# Side-chain requirements of a nanobody against a Bacteroidales DUF488 protein

The starting design is a 113-residue nanobody (VHH), modelled against a DUF488 family protein from Bacteroidales with all three complementarity-determining regions (CDRs) and part of its framework engaged. Every structure and effect on binding described here is computed rather than measured.

Target sequence: MCTIKLKRAYDAPEATDGFRIFVEMIWPRGLSHARFHYNLWEKAIAPSSELREWFHSDPSSRWPEFEERYKAELQQSRLFAKFKELVMQRPVVTLLYASRDRGRNNATVIYETLTAPALQTE

Starting design: QVQLQESGGGLVQAGGSLRLSCAASGNWYDFIRMGWYRQAPGKEREFVAAIRWSGSTRYADSVKGRFTISRDNAKNTVYLQMNSLKPEDTAVYYCASDRTSYWGQGTQVTVSS

A model of the two together, with the target as the first chain:
Amino acid sequence: MCTIKLKRAYDAPEATDGFRIFVEMIWPRGLSHARFHYNLWEKAIAPSSELREWFHSDPSSRWPEFEERYKAELQQSRLFAKFKELVMQRPVVTLLYASRDRGRNNATVIYETLTAPALQTE
Amino acid sequence: QVQLQESGGGLVQAGGSLRLSCAASGNWYDFIRMGWYRQAPGKEREFVAAIRWSGSTRYADSVKGRFTISRDNAKNTVYLQMNSLKPEDTAVYYCASDRTSYWGQGTQVTVSS
């Protein structure tokens, strides 16, 4: 059984983090390479360029549709399927994100897509 | 450990309103997606509404426009405001979290005609 956690890249690493995966496209602003510790920077499962460009033209209003479209991209992605296998082989994985918004970032969508549904919302 | 506690159920006349609450404890990412299901006697449990930590919501067609789900992330609590209640809404209402198949014990809602 794999325990999956979420943590901001700016928060202190802990031994209980296990395998640390940075899942954002852009390096965390203000963190040096010497201070930001991760085991994997996974960019291959990022949203498509088309989806990112569409979203960033109006982020304040487009998050709900972005969540749905990004989840759909992940569910259809062979690269995400391989990522899931990598994650599930480990006892603990921590997904790292840069945003101050813990509810509106790529890591939360990845987390929801990795975890088995206890709640049927679709 | 994830713990979920529903409250706010009761008996109400058709056309009335109730507000359900679900208090949750655990890590915040265990509650990225929270929601409500209901089960009437002799029927399968059905989806009612869900809300993400971001505030994004979804509703079953049967409750759209009448029910509103909301959350207070500081209190880690989810609410279901049920307006214009119908006898068909009579059920045990369950709070559920995204990650763990945890369900509360349920709260009875009974709508009389």

Numbering is sequential along each chain, not by an antibody scheme. In CDR1, Trp28, Tyr29 and Ile32 cover a largely hydrophobic patch that includes target Leu6, Tyr97 and Tyr111. In CDR2, Trp53 rests on target Arg102 and Gly103, while Arg52 and Arg58 pair with target glutamates. CDR3 and framework residues Tyr37 and Phe47 meet the target's C-terminal region. Each candidate is compared with the template, the best design so far.

## 1. I32L

The CDR1 substitution I32L is predicted to be helpful and enters the template. Leucine lies against target Thr108, Tyr111 and Glu112, as isoleucine did. Nearby, binder Asp30 gains a hydrogen bond to target Tyr111 and binder Arg33 a salt bridge to target Glu112, although other polar contacts disappear. Moving the side-chain branch outward may let the loop settle more comfortably.

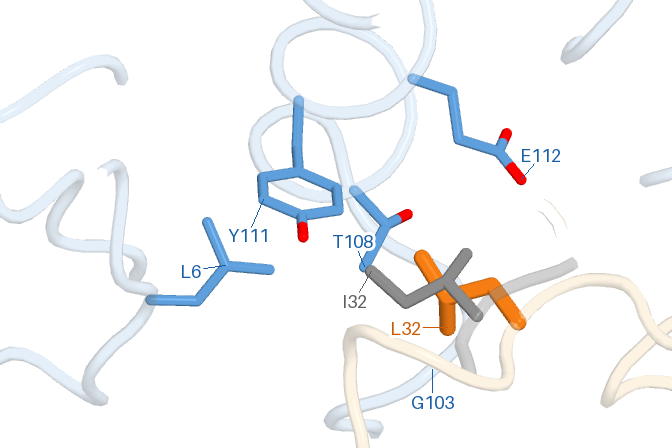
I32L beside target Thr108, Tyr111 and Glu112, with the old side chain gray, the new one orange and target residues blue. Each close-up shows one of several predicted models, with close polar atoms joined by dashes; the discussion ignores those that don't recur across predictions.

## 2. Y29E and D98F

Combining Y29E in CDR1 with D98F in CDR3 gives a far poorer predicted binder. In the template, Tyr29 covers target Lys5, Leu6 and Tyr111, and Asp98 shares a backbone hydrogen bond with target Ala118. The candidate cannot be placed reliably. A charge on the hydrophobic patch is a plausible cause, but the two effects are inseparable.

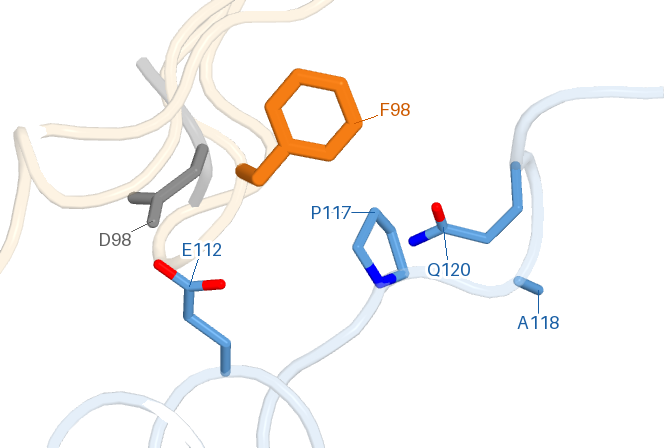
D98F with target Glu112, Pro117, Ala118 and Gln120.

## 3. L32F

With L32F in CDR1, the design ranks worse. Leu32 fits against target Thr108, Tyr111 and Glu112, whereas the phenylalanine variant has no dependable pose. A rigid ring may be too bulky for this helix surface.

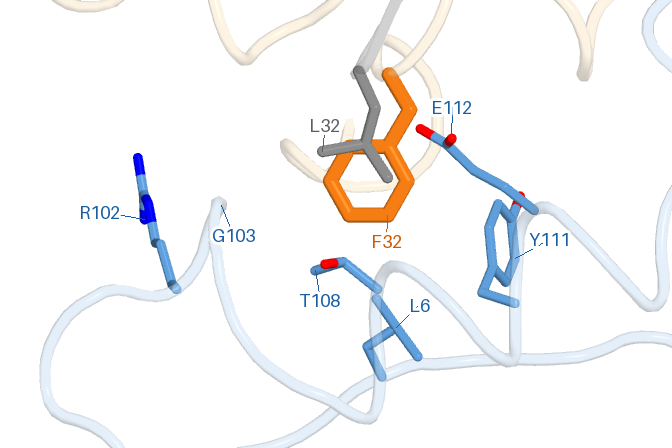
L32F among target Leu6, Thr108, Tyr111 and Glu112.

## 4. W53E, A96M, R99V and T100W

Predicted affinity falls sharply when W53E in CDR2 accompanies A96M, R99V and T100W in CDR3. The candidate gives up the indole that rests on target Arg102 and Gly103 and the arginine that lies on target Tyr111. It also enlarges two residues that only graze target Leu119 and Ala118. Its binding mode is uncertain, and no single substitution can be blamed.

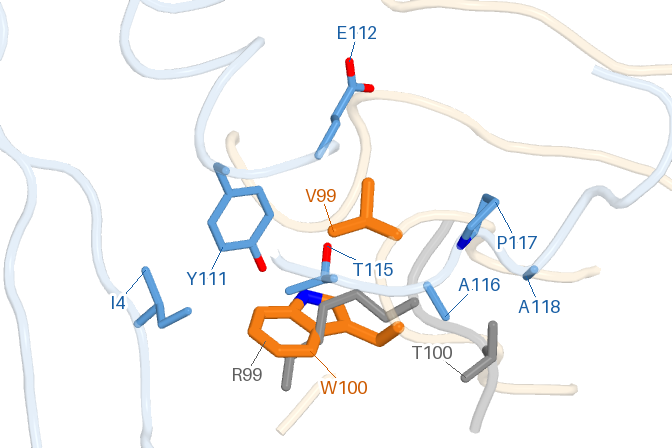
R99V and T100W, laid onto the earlier design's pose, near target Tyr111, Thr115 and Ala118.

## 5. S56T

S56T in CDR2 is predicted to be harmless but offers no advantage, so the template stands. Either residue only brushes target Pro64, which suggests that the added methyl group has little to bury.

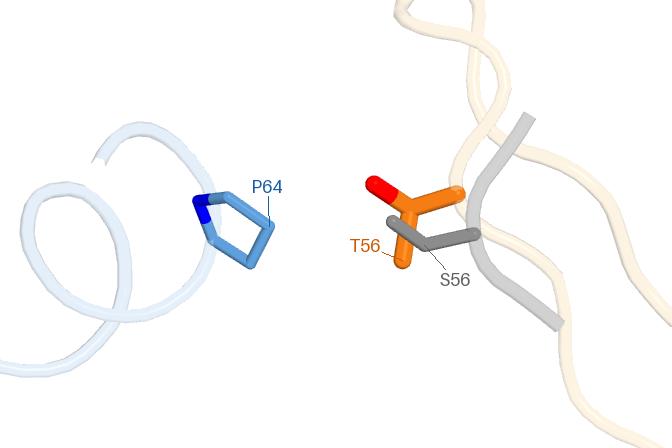
S56T next to target Pro64.

## 6. Y29L

The CDR1 candidate Y29L is inferior by the score. Leucine still meets target Leu6 and Tyr111 but no longer Lys5, and neighbouring binder Trp28 loses its packing against target Leu6, Tyr97 and Thr108. Hydrophobicity alone seems insufficient here; a broad ring may also help position the adjacent tryptophan.

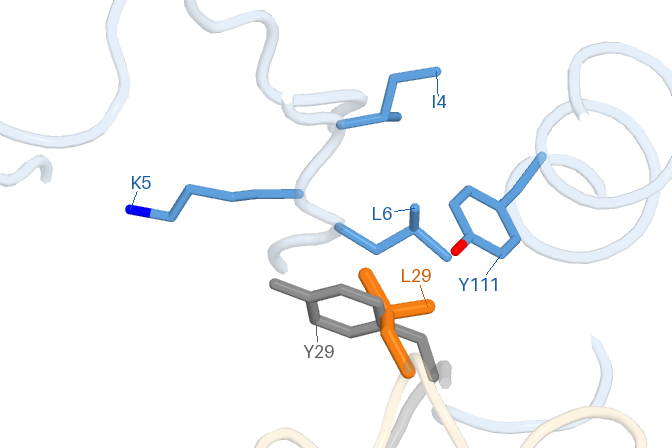
Y29L with target Ile4, Lys5, Leu6 and Tyr111.

## 7. R52K and R99Y

Predicted affinity rises with R52K in CDR2 and R99Y in CDR3, and both are carried forward. Lys52 keeps the salt bridge to target Glu67 and exchanges Glu68 for Glu112. Tyr99 extends the arginine's contact with target Tyr111 to Glu112 and Pro117, and proline is a common partner for aromatic rings. The binder shifts, shedding some CDR1 contacts, including the Asp30 hydrogen bond. Either substitution could account for the gain.

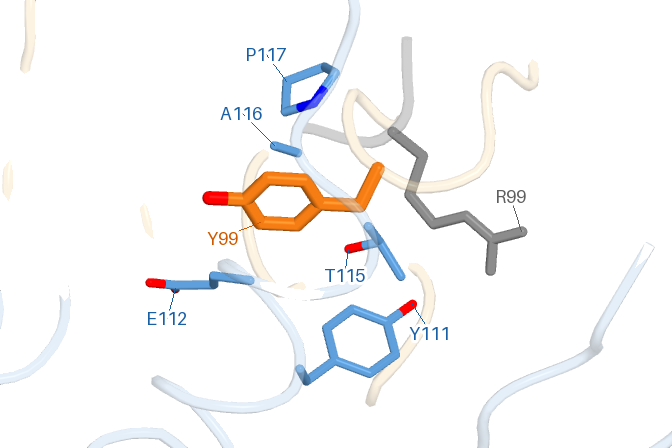
R99Y beside target Tyr111, Glu112 and Pro117.

## 8. D30E

D30E in CDR1 leaves the ranking about the same and is not adopted. Asp30 has no persistent partner in this template, and the longer glutamate just reaches target Tyr111, apparently too lightly to matter.

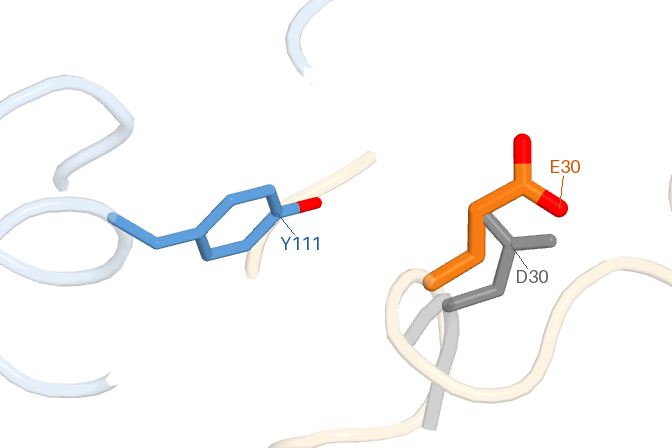
D30E near target Tyr111.

## 9. L32F

On the current template, L32F again gives a poorer predicted binder. Leucine sits against target Tyr111, while phenylalanine instead meets Gly103, Thr108 and Glu112, and binder Trp28 parts from target Tyr97. The ring thus touches more of the target but may disturb the fit of CDR1.

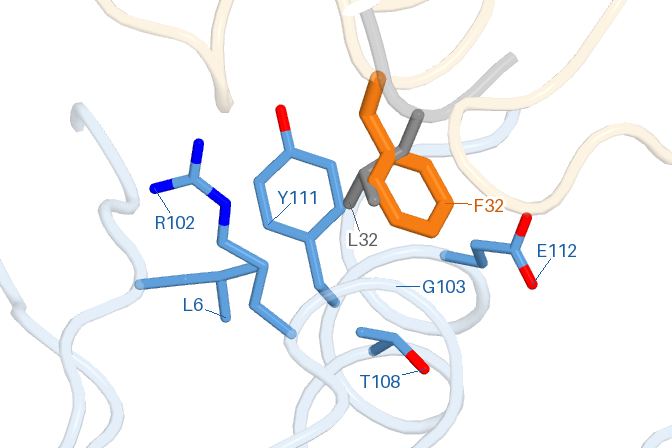
L32F among target Gly103, Thr108, Tyr111 and Glu112.

## 10. S56V

Predicted affinity is essentially unchanged by S56V in CDR2, and serine stays. A glancing contact with target Glu67 gives way to equally light ones with Trp63 and Pro64. Like the threonine variant, this points to a tolerant, peripheral position.

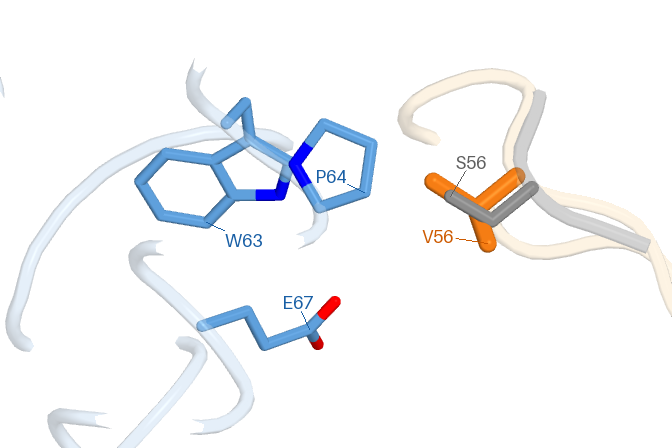
S56V near target Trp63, Pro64 and Glu67.

## 11. Y29W, D30E, R58K and S101R

A candidate carrying Y29W and D30E in CDR1, R58K in CDR2 and S101R in CDR3 ranks better and becomes the template. Trp29 covers target Lys5 and Leu6 as tyrosine did, and position 30 still lacks a stable partner. Lys58 loses the arginine's salt bridge to target Glu68. Unlike serine, Arg101 reaches the target, hydrogen bonding to the Pro117 backbone and lying against Ala118. Binder Leu32 also gains target Leu6, while binder Arg33 and Asp98 close on target Pro117. This added packing may explain the gain, which belongs to the set as a whole.

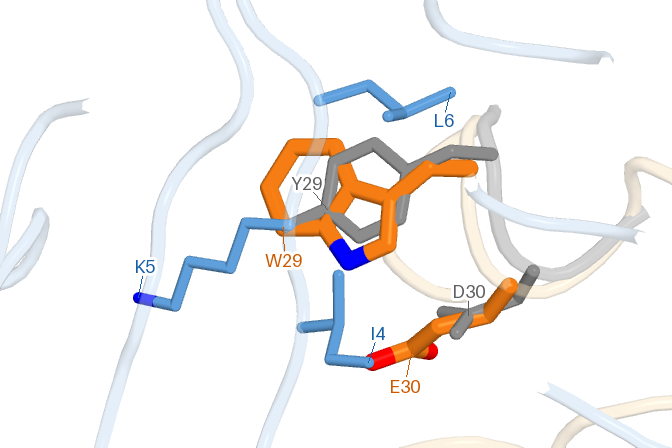
Y29W and D30E with target Ile4, Lys5 and Leu6.

## 12. K52R and S54E

Together, K52R and S54E in CDR2 are predicted to be harmful. Arg52 retains the salt bridge to target Glu67 but trades Glu112 for Glu122. Glu54 lacks the backbone hydrogen bond that serine made to target Arg104 and brings a negative charge near target Glu67. The binder moves, and its Leu32 leaves target Leu6 and Tyr111. Repulsion and lost packing may both contribute.

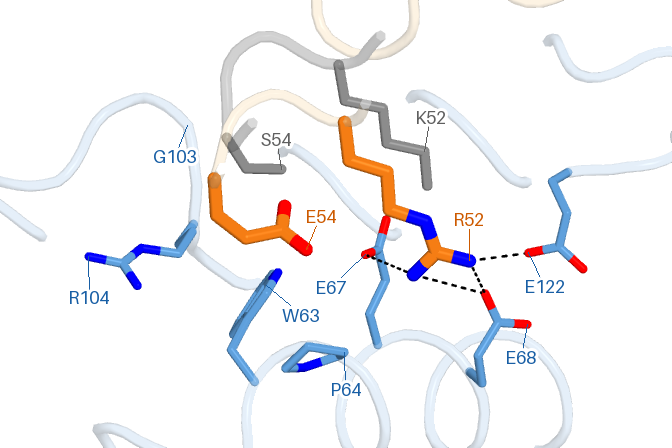
K52R and S54E near target Trp63, Glu67, Arg104 and Glu122.

## 13. L32F, K52T, S54T and Y99A

Changing all three CDRs through L32F, K52T, S54T and Y99A yields a design that ranks far worse. No trustworthy pose emerges. Threonine cannot replace the salt bridges from Lys52 to target Glu67 and Glu112, and alanine cannot span the target surface from Tyr111 to Pro117 as Tyr99 does. L32F is already unfavorable alone, while the effect of S54T beside target Arg104 is unknown.

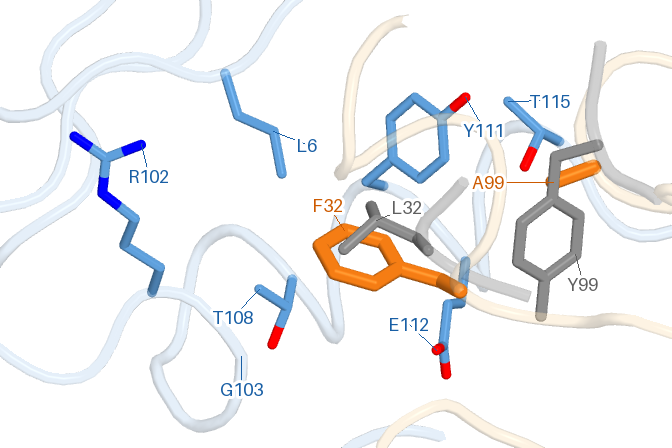
Y99A and L32F with target Leu6, Tyr111, Glu112 and Thr115.

## 14. R33Q and Y99A

Predicted affinity falls with R33Q in CDR1 and Y99A in CDR3. Gln33 loses the arginine's contact with target Pro117 and merely skims Glu112. Ala99 keeps only target Pro117, where tyrosine also covered Tyr111, Glu112, Thr115 and Ala116, and the binder repositions. Losing the ring is a likely cost, although it is not tested alone.

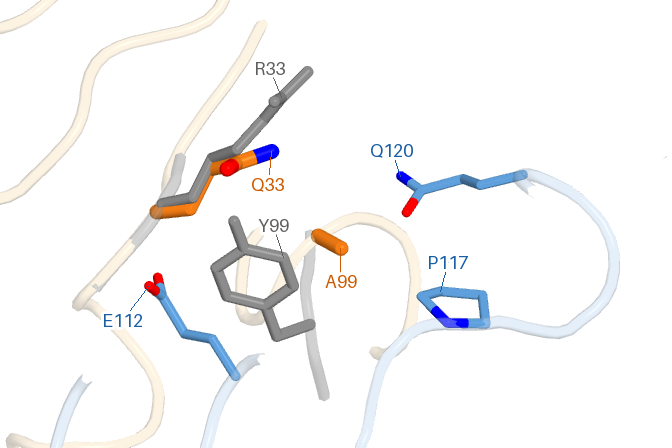
Y99A and R33Q, with the old binder laid onto the new pose, near target Glu112, Pro117 and Gln120.

## 15. S54Y and K58R

The CDR2 pair S54Y and K58R ranks about level with the template and is not retained. Tyr54 hydrogen bonds to target Trp63 and Glu67, and Arg58 forms a salt bridge with target Glu122. These gains may be offset elsewhere, as binder Leu32 loses target Leu6 and binder Arg101 its hydrogen bond to target Pro117.

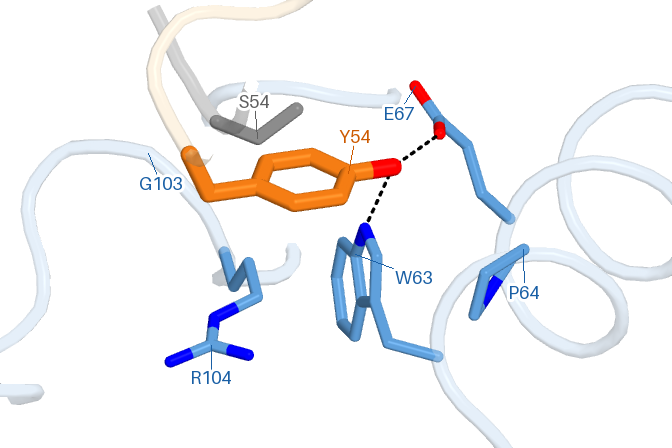
S54Y beside target Trp63, Glu67 and Arg104.

## 16. W29E and D98F

W29E in CDR1 with D98F in CDR3 is inferior by the score. Glu29 hydrogen bonds to the target Leu6 backbone and meets Tyr111, but leaves Lys5. Phe98 exchanges contacts with target Pro117 and Ala118 for Tyr111, Glu112 and Thr115. Binder Trp28 and Leu32 also lose packing, so a disrupted CDR1 may outweigh the new contacts.

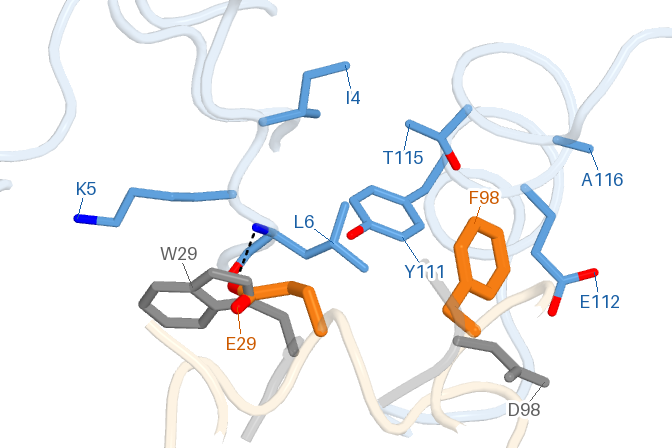
D98F and W29E with target Lys5, Leu6, Tyr111 and Thr115.

## 17. D98G

D98G in CDR3 produces a better predicted binder and is carried forward. Glycine makes no lasting contact, giving up the packing against target Pro117 and the backbone hydrogen bond to Ala118. The binder shifts and loses several other contacts, but its Trp29 gains a hydrogen bond to the target Ile4 backbone and packing against Tyr111, to which binder Glu30 now hydrogen bonds. The benefit appears indirect: a more flexible CDR3, or one less charge near an acidic surface, may let CDR1 seat better.

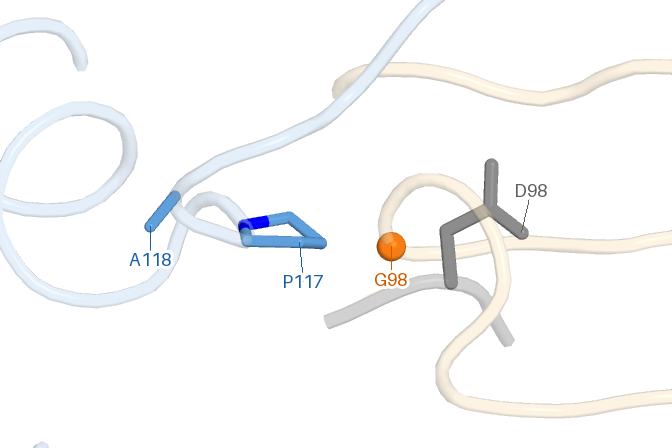
D98G near target Pro117 and Ala118.

## 18. W29S

W29S in CDR1 is predicted to be very harmful, and tryptophan stays. Serine preserves the hydrogen bond to target Ile4, still touches Leu6 and Tyr111, and adds a backbone hydrogen bond to Tyr111. However, it loses target Lys5, while binder Trp28 loses target Tyr97 and binder Leu32 loses target Glu112. Hydrogen bonds apparently cannot replace the indole's broad surface.

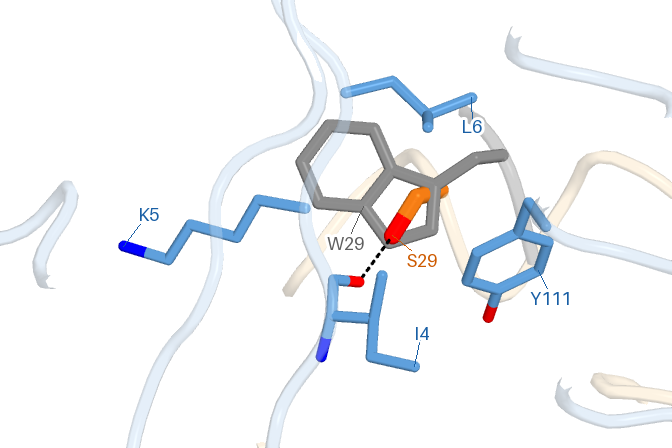
W29S with target Ile4, Lys5, Leu6 and Tyr111.

## The resulting design and the target's preferences

The best design overall is candidate 17, which carries Y29W, D30E, I32L, R52K, R58K, D98G, R99Y and S101R. It ranks far better than the start, and its interface is predicted with confidence.

Final design: QVQLQESGGGLVQAGGSLRLSCAASGNWWEFLRMGWYRQAPGKEREFVAAIKWSGSTKYADSVKGRFTISRDNAKNTVYLQMNSLKPEDTAVYYCASGYTRYWGQGTQVTVSS

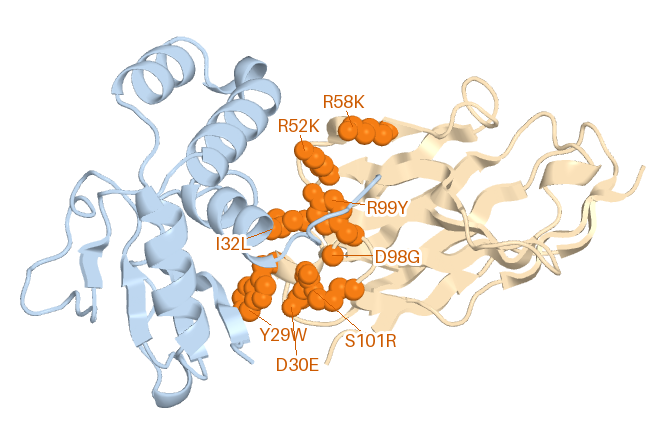
The final complex, with the target pale blue, the binder pale orange and side chains that differ from the start as orange spheres.

The predictions favor a binder whose CDR1 covers the patch around target Leu6 and Tyr111. They prefer a large aromatic residue at position 29, and leucine over isoleucine or phenylalanine at position 32. Binder Trp28 and Trp53 extend this packing toward target Arg102, although neither is varied alone.

Around this core, the favored designs have lysine at position 52 facing target Glu67, tyrosine at 99 against target Pro117, and arginine at 101 reaching the target backbone, all supported only by combined substitutions. Glycine at 98 is favored on its own, while position 56 accepts serine, threonine or valine.

The predictions disfavor smaller side chains at position 29 and phenylalanine at 32. With less certainty, they also argue against glutamate at 29, 53 or 54, phenylalanine at 98 and small residues at 99. New contacts at the rim appear to be worth little when they cost packing in CDR1.